# Exploring a minibinder's interface with IalB, one mutation at a time

A phenylalanine on a helix near the N terminus of Acetobacter invasion protein IalB was the landmark of this binding site. The starting design, a 79-residue minibinder, surrounded it with side chains from its first and third helices, and also reached the target's nearby strands and loops. Nothing here was measured at the bench: all structures and effects on binding are computed predictions.

Target sequence: MTIFARILTHTADFLRHSGWTGMFLRNAPVFALCLVAHSAWAAPVSQSAEAPSSLSETYQDWQVSCVQPSGQNARHCNVSQQQMDNKSRQRVLAIELSPVGDKASGVLLMPFGLALEKGVQIKADNTNLDMSLQYRTCLPQGCIAPVVFDAGTLIALRKVPSLKIIAHAADGSQNPIFSVSLKGFGVALDRASSLIR

Starting binder: SKEEEMAAYVKRKLKIIKKELEAELKESKKAGKKRLFKSTKDALKMLNGIMSSKVSDKKLIKMYHIFLIYALVAFADFQ

Predicted complex (target, then binder):
Amino acid sequence: MTIFARILTHTADFLRHSGWTGMFLRNAPVFALCLVAHSAWAAPVSQSAEAPSSLSETYQDWQVSCVQPSGQNARHCNVSQQQMDNKSRQRVLAIELSPVGDKASGVLLMPFGLALEKGVQIKADNTNLDMSLQYRTCLPQGCIAPVVFDAGTLIALRKVPSLKIIAHAADGSQNPIFSVSLKGFGVALDRASSLIR
Amino acid sequence: SKEEEMAAYVKRKLKIIKKELEAELKESKKAGKKRLFKSTKDALKMLNGIMSSKVSDKKLIKMYHIFLIYALVAFADFQ
């Protein structure tokens, strides 16, 4: 079993644990999140320049998360969005990206019930974007496909309101289409890139 | 609390993954797989930094999440 497969298994296990405990209703009674957000904004002062820094920011539909491990100069950031089905309260899909140079690399988590051998397509209206992704494995929380957006693609994505994620139904029925909002994507990606530098 | 349970889970996983990365580091060095060795070394460096960090349970869980995504990207070429 390769190290990639082991990390993927650990990622699945983490998402299962966090998804179970971190859903909307589980977090609804935590009014302190709103109060903590106000307090953190009002007084975000680091006590030590050498202490690990941690940052979480929201830009419309996208979240920026960064960490700097103790004793290291490198800061690691991702930009993410999750979509939930309101009725079933299950994750419909998630996308998590890290800036890498002038590109963005990461993973797309897709729901069950899809024909895995057919992969998934990413398109955006009024652009030439047409990407095909292949699934790497399925986890209890969904199926994972790696994704890379090159510099030209990122420029195009800053100009459109959403991505279309086109999948294939496993039973051969109508192909499901998922819409991923890009509201705040460009600002979130710029913020993550600046924090890495 | 659920946050404390999640942090305890993360601490256990960090120890497991550290052993897996150390084993991969030795194996990739022995096999002469230089790119895999470097990716493994960098991932282990990040993980050790997380494990030595004196942070809240909430921050630890966040660090682990970011590490998992980093490692998936870092090892994508070695499936």

That landmark was target F14. Each trial made one mutation in the parent sequence, meaning the best binder design so far.

## 1. S52Q

Binder S52, in helix 2, only grazed target S70. Changing it to glutamine was predicted to be neutral, and serine stayed. The longer side chain made the same marginal contact, apparently finding nothing more to hold.

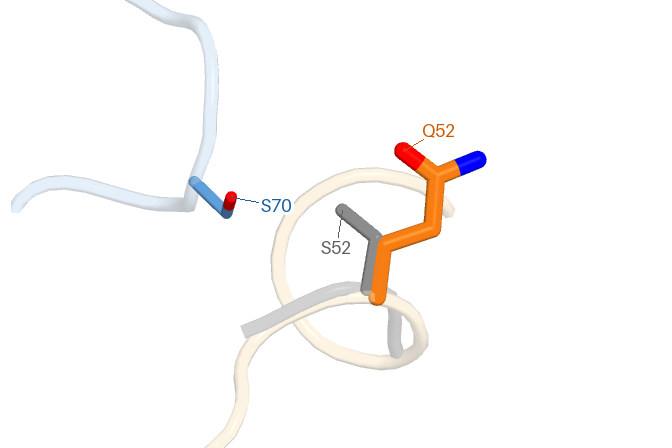
S52Q beside target S70, with the old side chain in gray, the new one in orange and the target in blue. The close-ups each come from a single predicted structure, whose polar contacts are dashed; the text goes by what most predictions agree on, which may be fewer bonds.

## 2. I17Q

I17Q put a polar amide in helix 1, where isoleucine had rested against target H10. Predicted affinity was lower, so the mutation was dropped. Glutamine still reached H10, although binder K62 lost contact with target S65. A nonpolar side chain probably suited this spot against the histidine ring better.

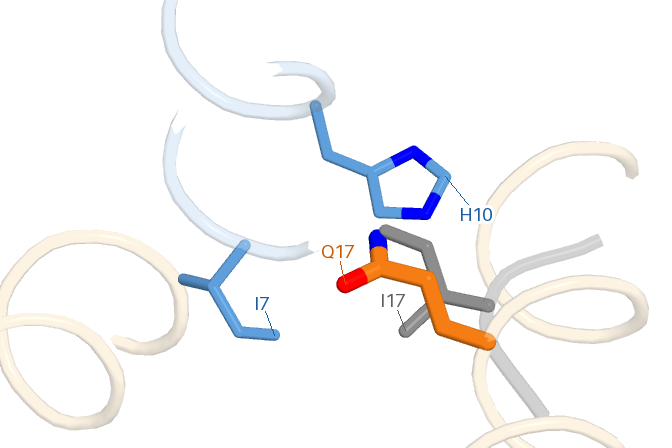
I17Q with target I7 and H10.

## 3. Y9K

Y9K replaced a helix 1 tyrosine that lay against target D13, F14 and H17 and hydrogen-bonded to D13 and the F14 backbone. The variant came out level in the prediction and was not kept. Lysine made just a hydrogen bond to target H17, though its charge may have offered some compensation near the acidic D13. A residue with many contacts is not necessarily irreplaceable.

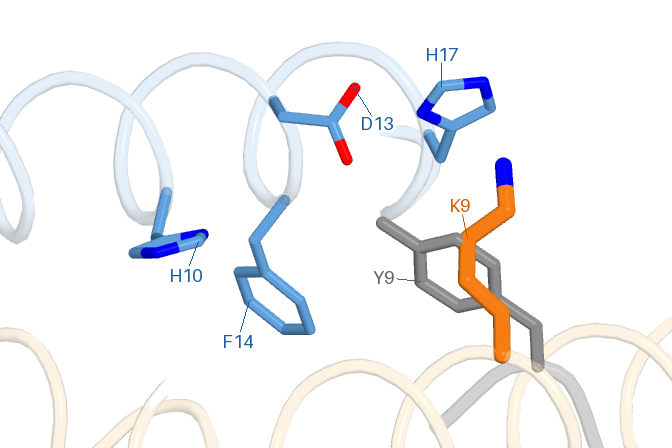
Y9K with target H10, D13, F14 and H17.

## 4. Q79G

The binder's last residue, Q79, touched target F4 and R136 and hydrogen-bonded to the arginine. Trimming it to glycine left predicted affinity about the same, and the parent sequence stood. Glycine merely brushed target T2 and F4. Chain ends are often mobile, which may explain why the lost contacts mattered little.

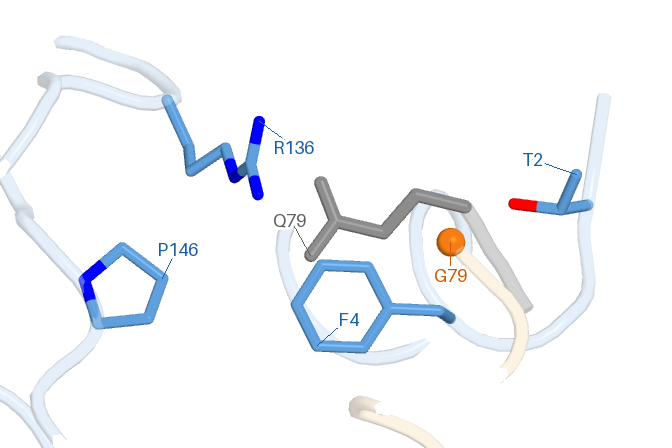
Q79G with target T2, F4, R136 and P146.

## 5. E20K

E20K reversed the charge of a helix 1 glutamate that formed a salt bridge with target R6 and a hydrogen bond with target H10. It was predicted to be strongly deleterious and was rejected. The binder could no longer be placed reliably on the target, so its new contacts were unknown. Repulsion between lysine and R6 was a likely cause.

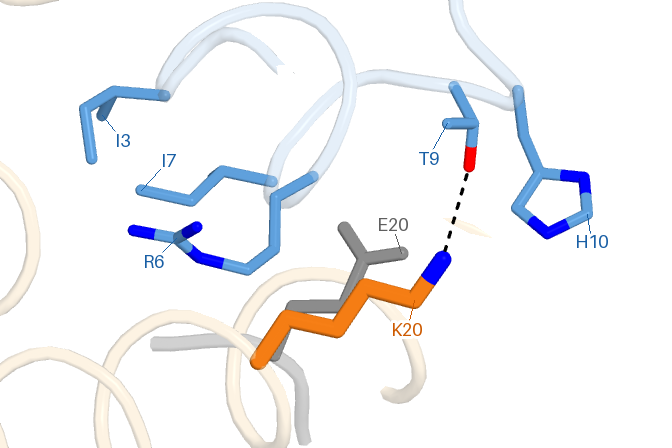
E20K with target I3, R6, I7, T9 and H10.

## 6. F75R

In helix 3, binder F75 covered target I3, F4 and I7. An arginine in its place was expected to hurt, and phenylalanine was retained. The modelled complex was too uncertain to read contacts from, but a charged group would plausibly be a poor partner for that hydrophobic patch.

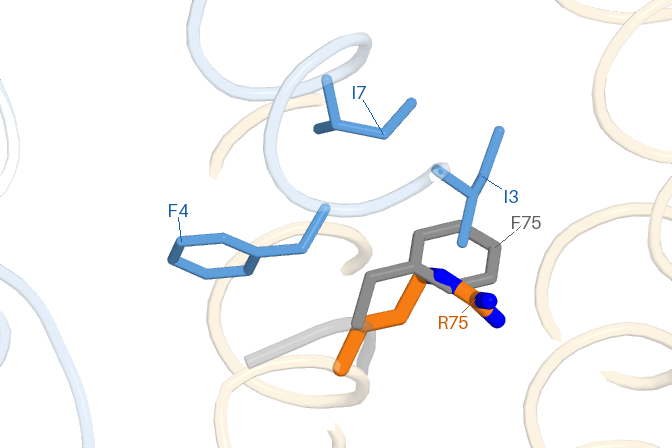
F75R with target I3, F4 and I7.

## 7. M46F

M46F introduced an aromatic ring in helix 2, where methionine had touched target H76. The variant came out ahead in the prediction and became the parent sequence. Phenylalanine kept H76 and also reached target V67 and P69. Nearby, binder S53 gained a hydrogen bond to target S70, while binder I50 eased off P69. The broad ring may have covered this surface more fully.

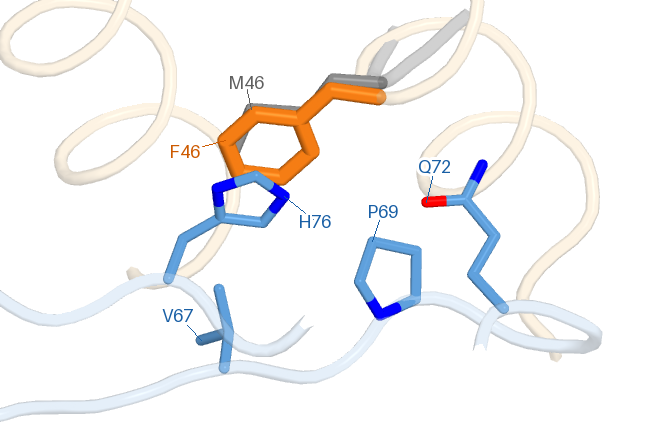
M46F with target V67, P69, Q72 and H76.

## 8. I69M

Binder I69, in helix 3, leaned on target E96. With methionine there, the design scored about level with the parent sequence, which was left unchanged. Methionine added target N78, but contacts elsewhere shifted both ways: binder V73 reached target S98, for example, while binder F46 lost target V67. Gains and losses may have cancelled.

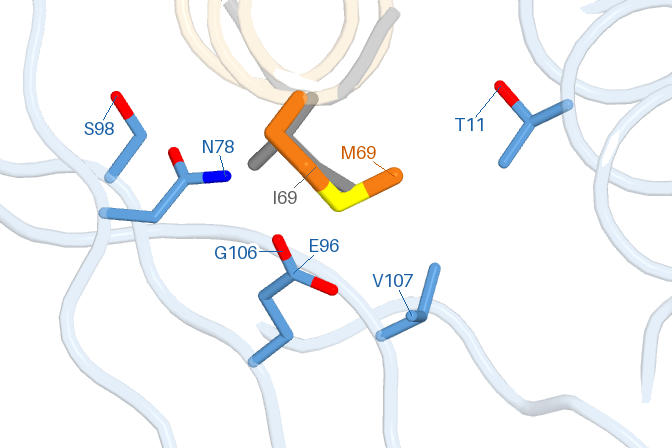
I69M with target T11, N78, E96 and S98.

## 9. L72Y

L72Y enlarged a helix 3 leucine nestled among target F4, I7, L8 and T11. The variant fell behind in the prediction and was discarded. Tyrosine kept F4 and L8 and reached target V107, but gave up I7 and T11. Leucine's compact, nonpolar shape probably fitted the target helix better than a long ring ending in a hydroxyl.

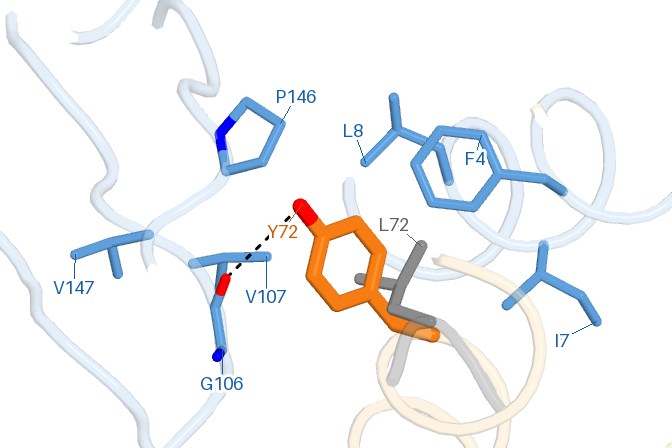
L72Y with target F4, I7, L8 and V107.

## 10. I50Y

Binder I50, in helix 2, now only skimmed target P69. Swapping it for tyrosine made predicted affinity far lower, so isoleucine stayed. The ring met target V67, but binder S53 lost a hydrogen bond to target S70, and binder K62 lost its hold on target S65 and the L55 backbone. The added bulk may have pushed its neighbors out of position.

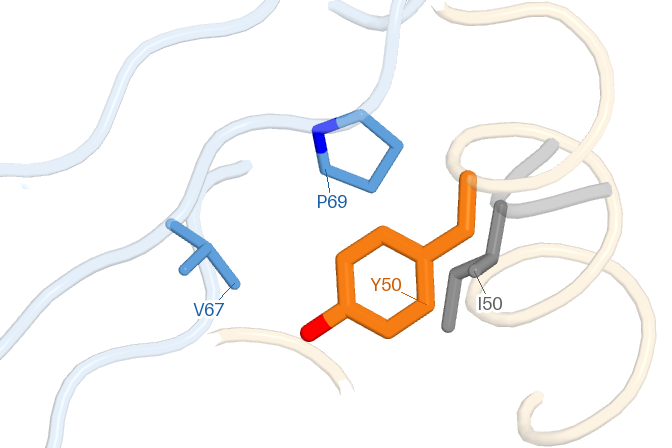
I50Y with target V67 and P69.

## 11. K59E

K59E reversed a charge in helix 3, where lysine had made only glancing contact with target S53 and S54. Predicted affinity was much higher, and the mutation joined M46F in the parent sequence. Glutamate formed a hydrogen bond with target S54. Elsewhere, binder K13 settled against target H10, and binder S53 lost a hydrogen bond to target S70. A carboxylate is a good acceptor for a serine hydroxyl, which probably contributed, though the change in charge may also have mattered.

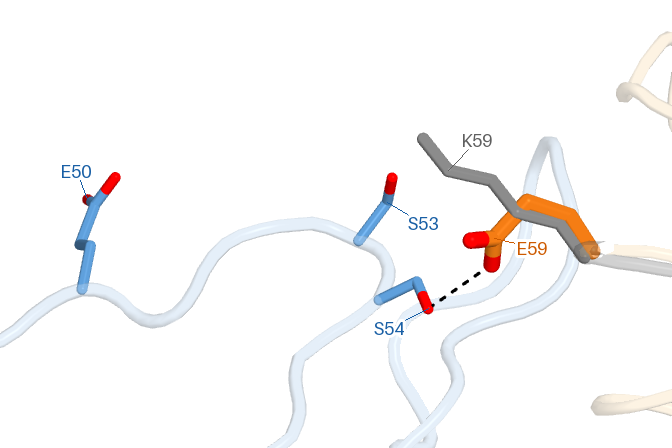
K59E with target E50, S53 and S54.

## 12. S53L

Binder S53, in the loop between helices 2 and 3, hydrogen-bonded to the backbone of target S70. Leucine at this position scored far below the parent sequence and was rejected. It touched S70 but had no hydroxyl to make the bond, and binder K62 lost hydrogen bonds to target S56 and the L55 backbone. This loop seemed to need a small, polar side chain.

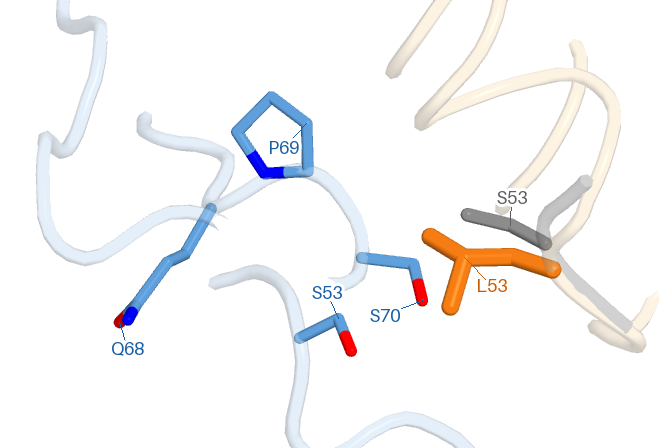
Binder S53L with target S53, Q68, P69 and S70.

## 13. V73A

V73A shortened a helix 3 valine that sat against target S105. The mutation was predicted to be beneficial and was carried forward with M46F and K59E. Although smaller, alanine touched target S98 and V100 as well as S105, and binder I66 and I69 both reached target N78. Removing bulk probably let the helix lie closer to the target's strands.

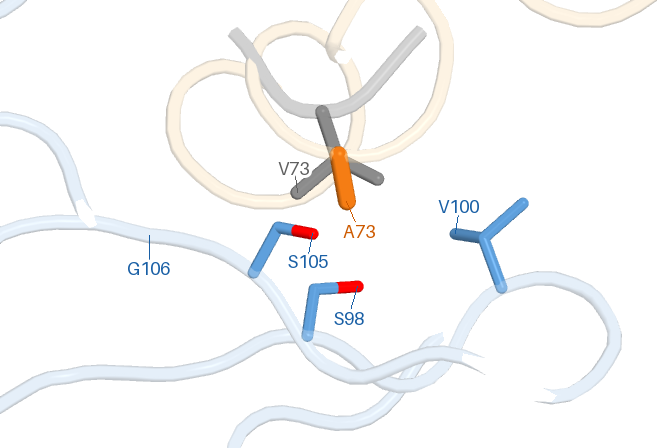
V73A with target S98, V100, S105 and G106.

## 14. F46M

F46M restored the original methionine in place of the ring spanning target V67, P69 and H76. Predicted affinity hardly changed, and F46 stayed in the parent sequence. Methionine touched only H76, while binder I50 regained target P69. The ring's earlier advantage may have faded once K59E and V73A were present, since a mutation's value can depend on its background.

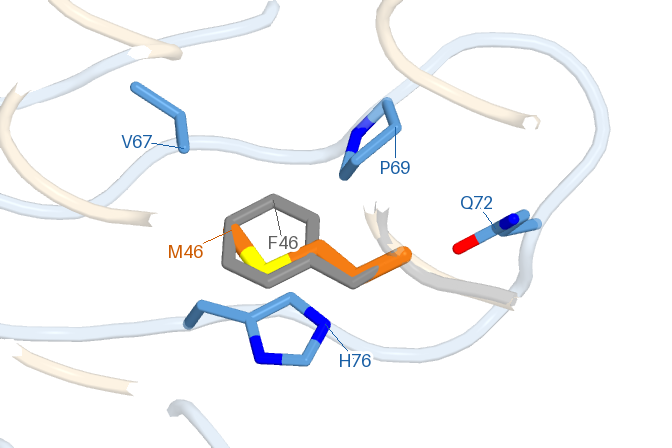
F46M with target V67, P69, Q72 and H76.

## 15. I17L

Binder I17, still against target H10, was changed to its isomer leucine. The swap was expected neither to help nor to hurt and was not adopted. Leucine preserved the contact, although binder K13 lost its hydrogen bond to H10. Taken with I17Q, this suggested that nonpolar character mattered more here than exact branching.

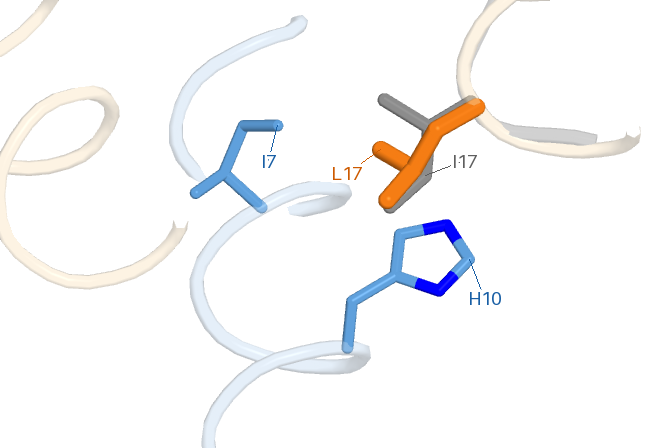
I17L with target I7 and H10.

## 16. A74P

A74P altered a helix 3 alanine that lay just within reach of target V100. It came out behind in the prediction, and alanine remained. Proline made no consistent target contact, and binder K45, H65 and L72 lost their packing against target Q72, M23 and T11, respectively. Lacking a backbone amide hydrogen, proline probably distorted the helix.

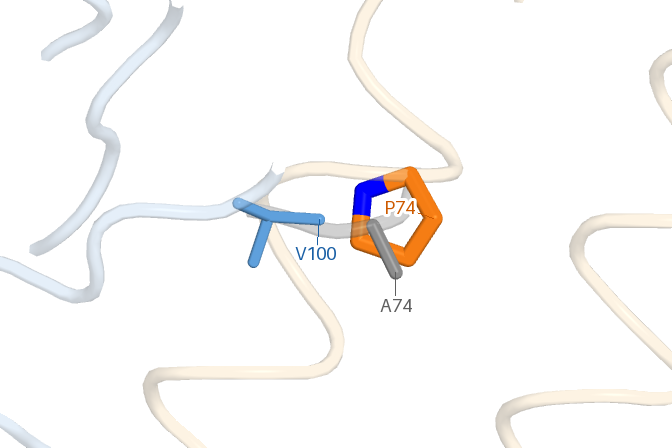
A74P with target V100.

## 17. E20D

E20D shortened the binder glutamate that paired with target R6 and H10, while preserving its charge. The mutation was predicted to be neutral, so glutamate was kept. Aspartate still rested on R6, but without the salt bridge or the hydrogen bond to H10. Compared with E20K, this implied that a compatible charge near R6 mattered more than those particular bonds.

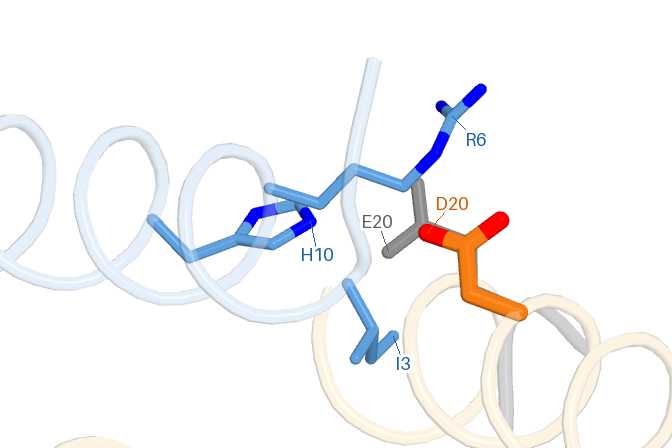
E20D with target I3, R6 and H10.

## 18. K62R

In the parent sequence, helix 3 residue K62 lay along target V67. The arginine variant scored about the same and was set aside. Arginine hydrogen-bonded to the backbone of target L55 and C66 instead, and binder M63 reached target P69. The contacts alone did not explain why these additions brought no predicted gain.

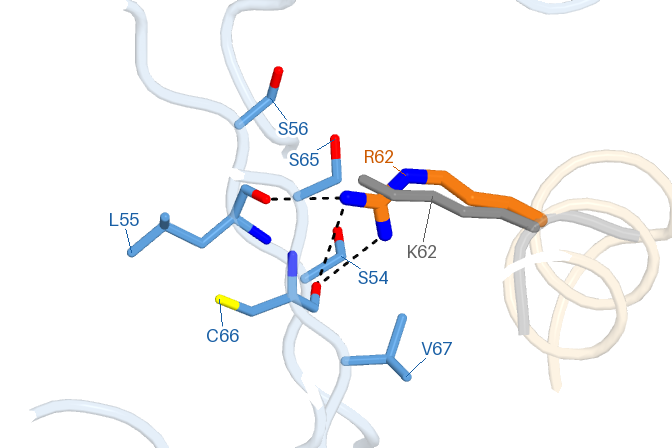
K62R with target S54, L55, S56, S65, C66 and V67.

## The final design and what the target favors

The best design combined M46F, K59E and V73A. It came out far ahead of the starting design in the prediction, with a confidently modelled interface.

Final binder: SKEEEMAAYVKRKLKIIKKELEAELKESKKAGKKRLFKSTKDALKFLNGIMSSKVSDKELIKMYHIFLIYALAAFADFQ

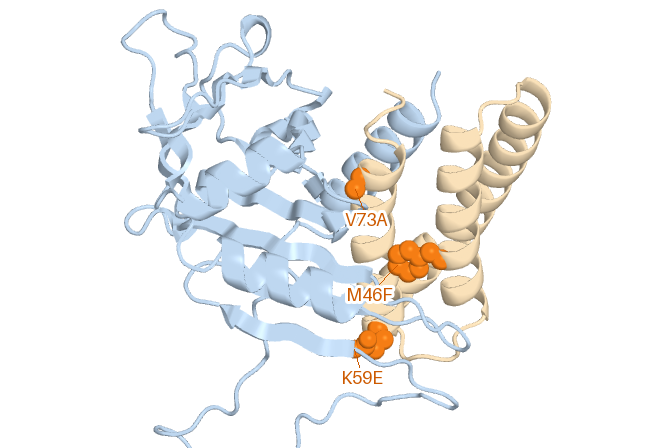
The final complex, with the target in pale blue, the binder in pale orange and the side chains that differ from the start as orange spheres.

Along the target's N-terminal helix, the predictions favored nonpolar binder side chains: leucine at 72 among target F4, I7, L8 and T11, phenylalanine at 75 over target I3 and F4, and isoleucine or leucine at 17 against target H10. Binder position 20, facing target R6, accepted either acidic residue. Target F14 remained enclosed by binder M6, Y9, I61, Y64, H65 and L68, although only Y9 was tested, and it tolerated lysine.

Across the target's strands and loops, the predictions favored glutamate at binder position 59 for target S54, serine at 53 for target S70, and a small alanine at 73 against target S98, V100 and S105. Phenylalanine at 46 suited target V67, P69 and H76, though methionine did about as well in the final background. The changes to avoid, according to the predictions, were positive charge at binder positions 20 or 75, a return to lysine at 59, a polar amide at 17, extra bulk at 50, 53 or 72, and proline at 74.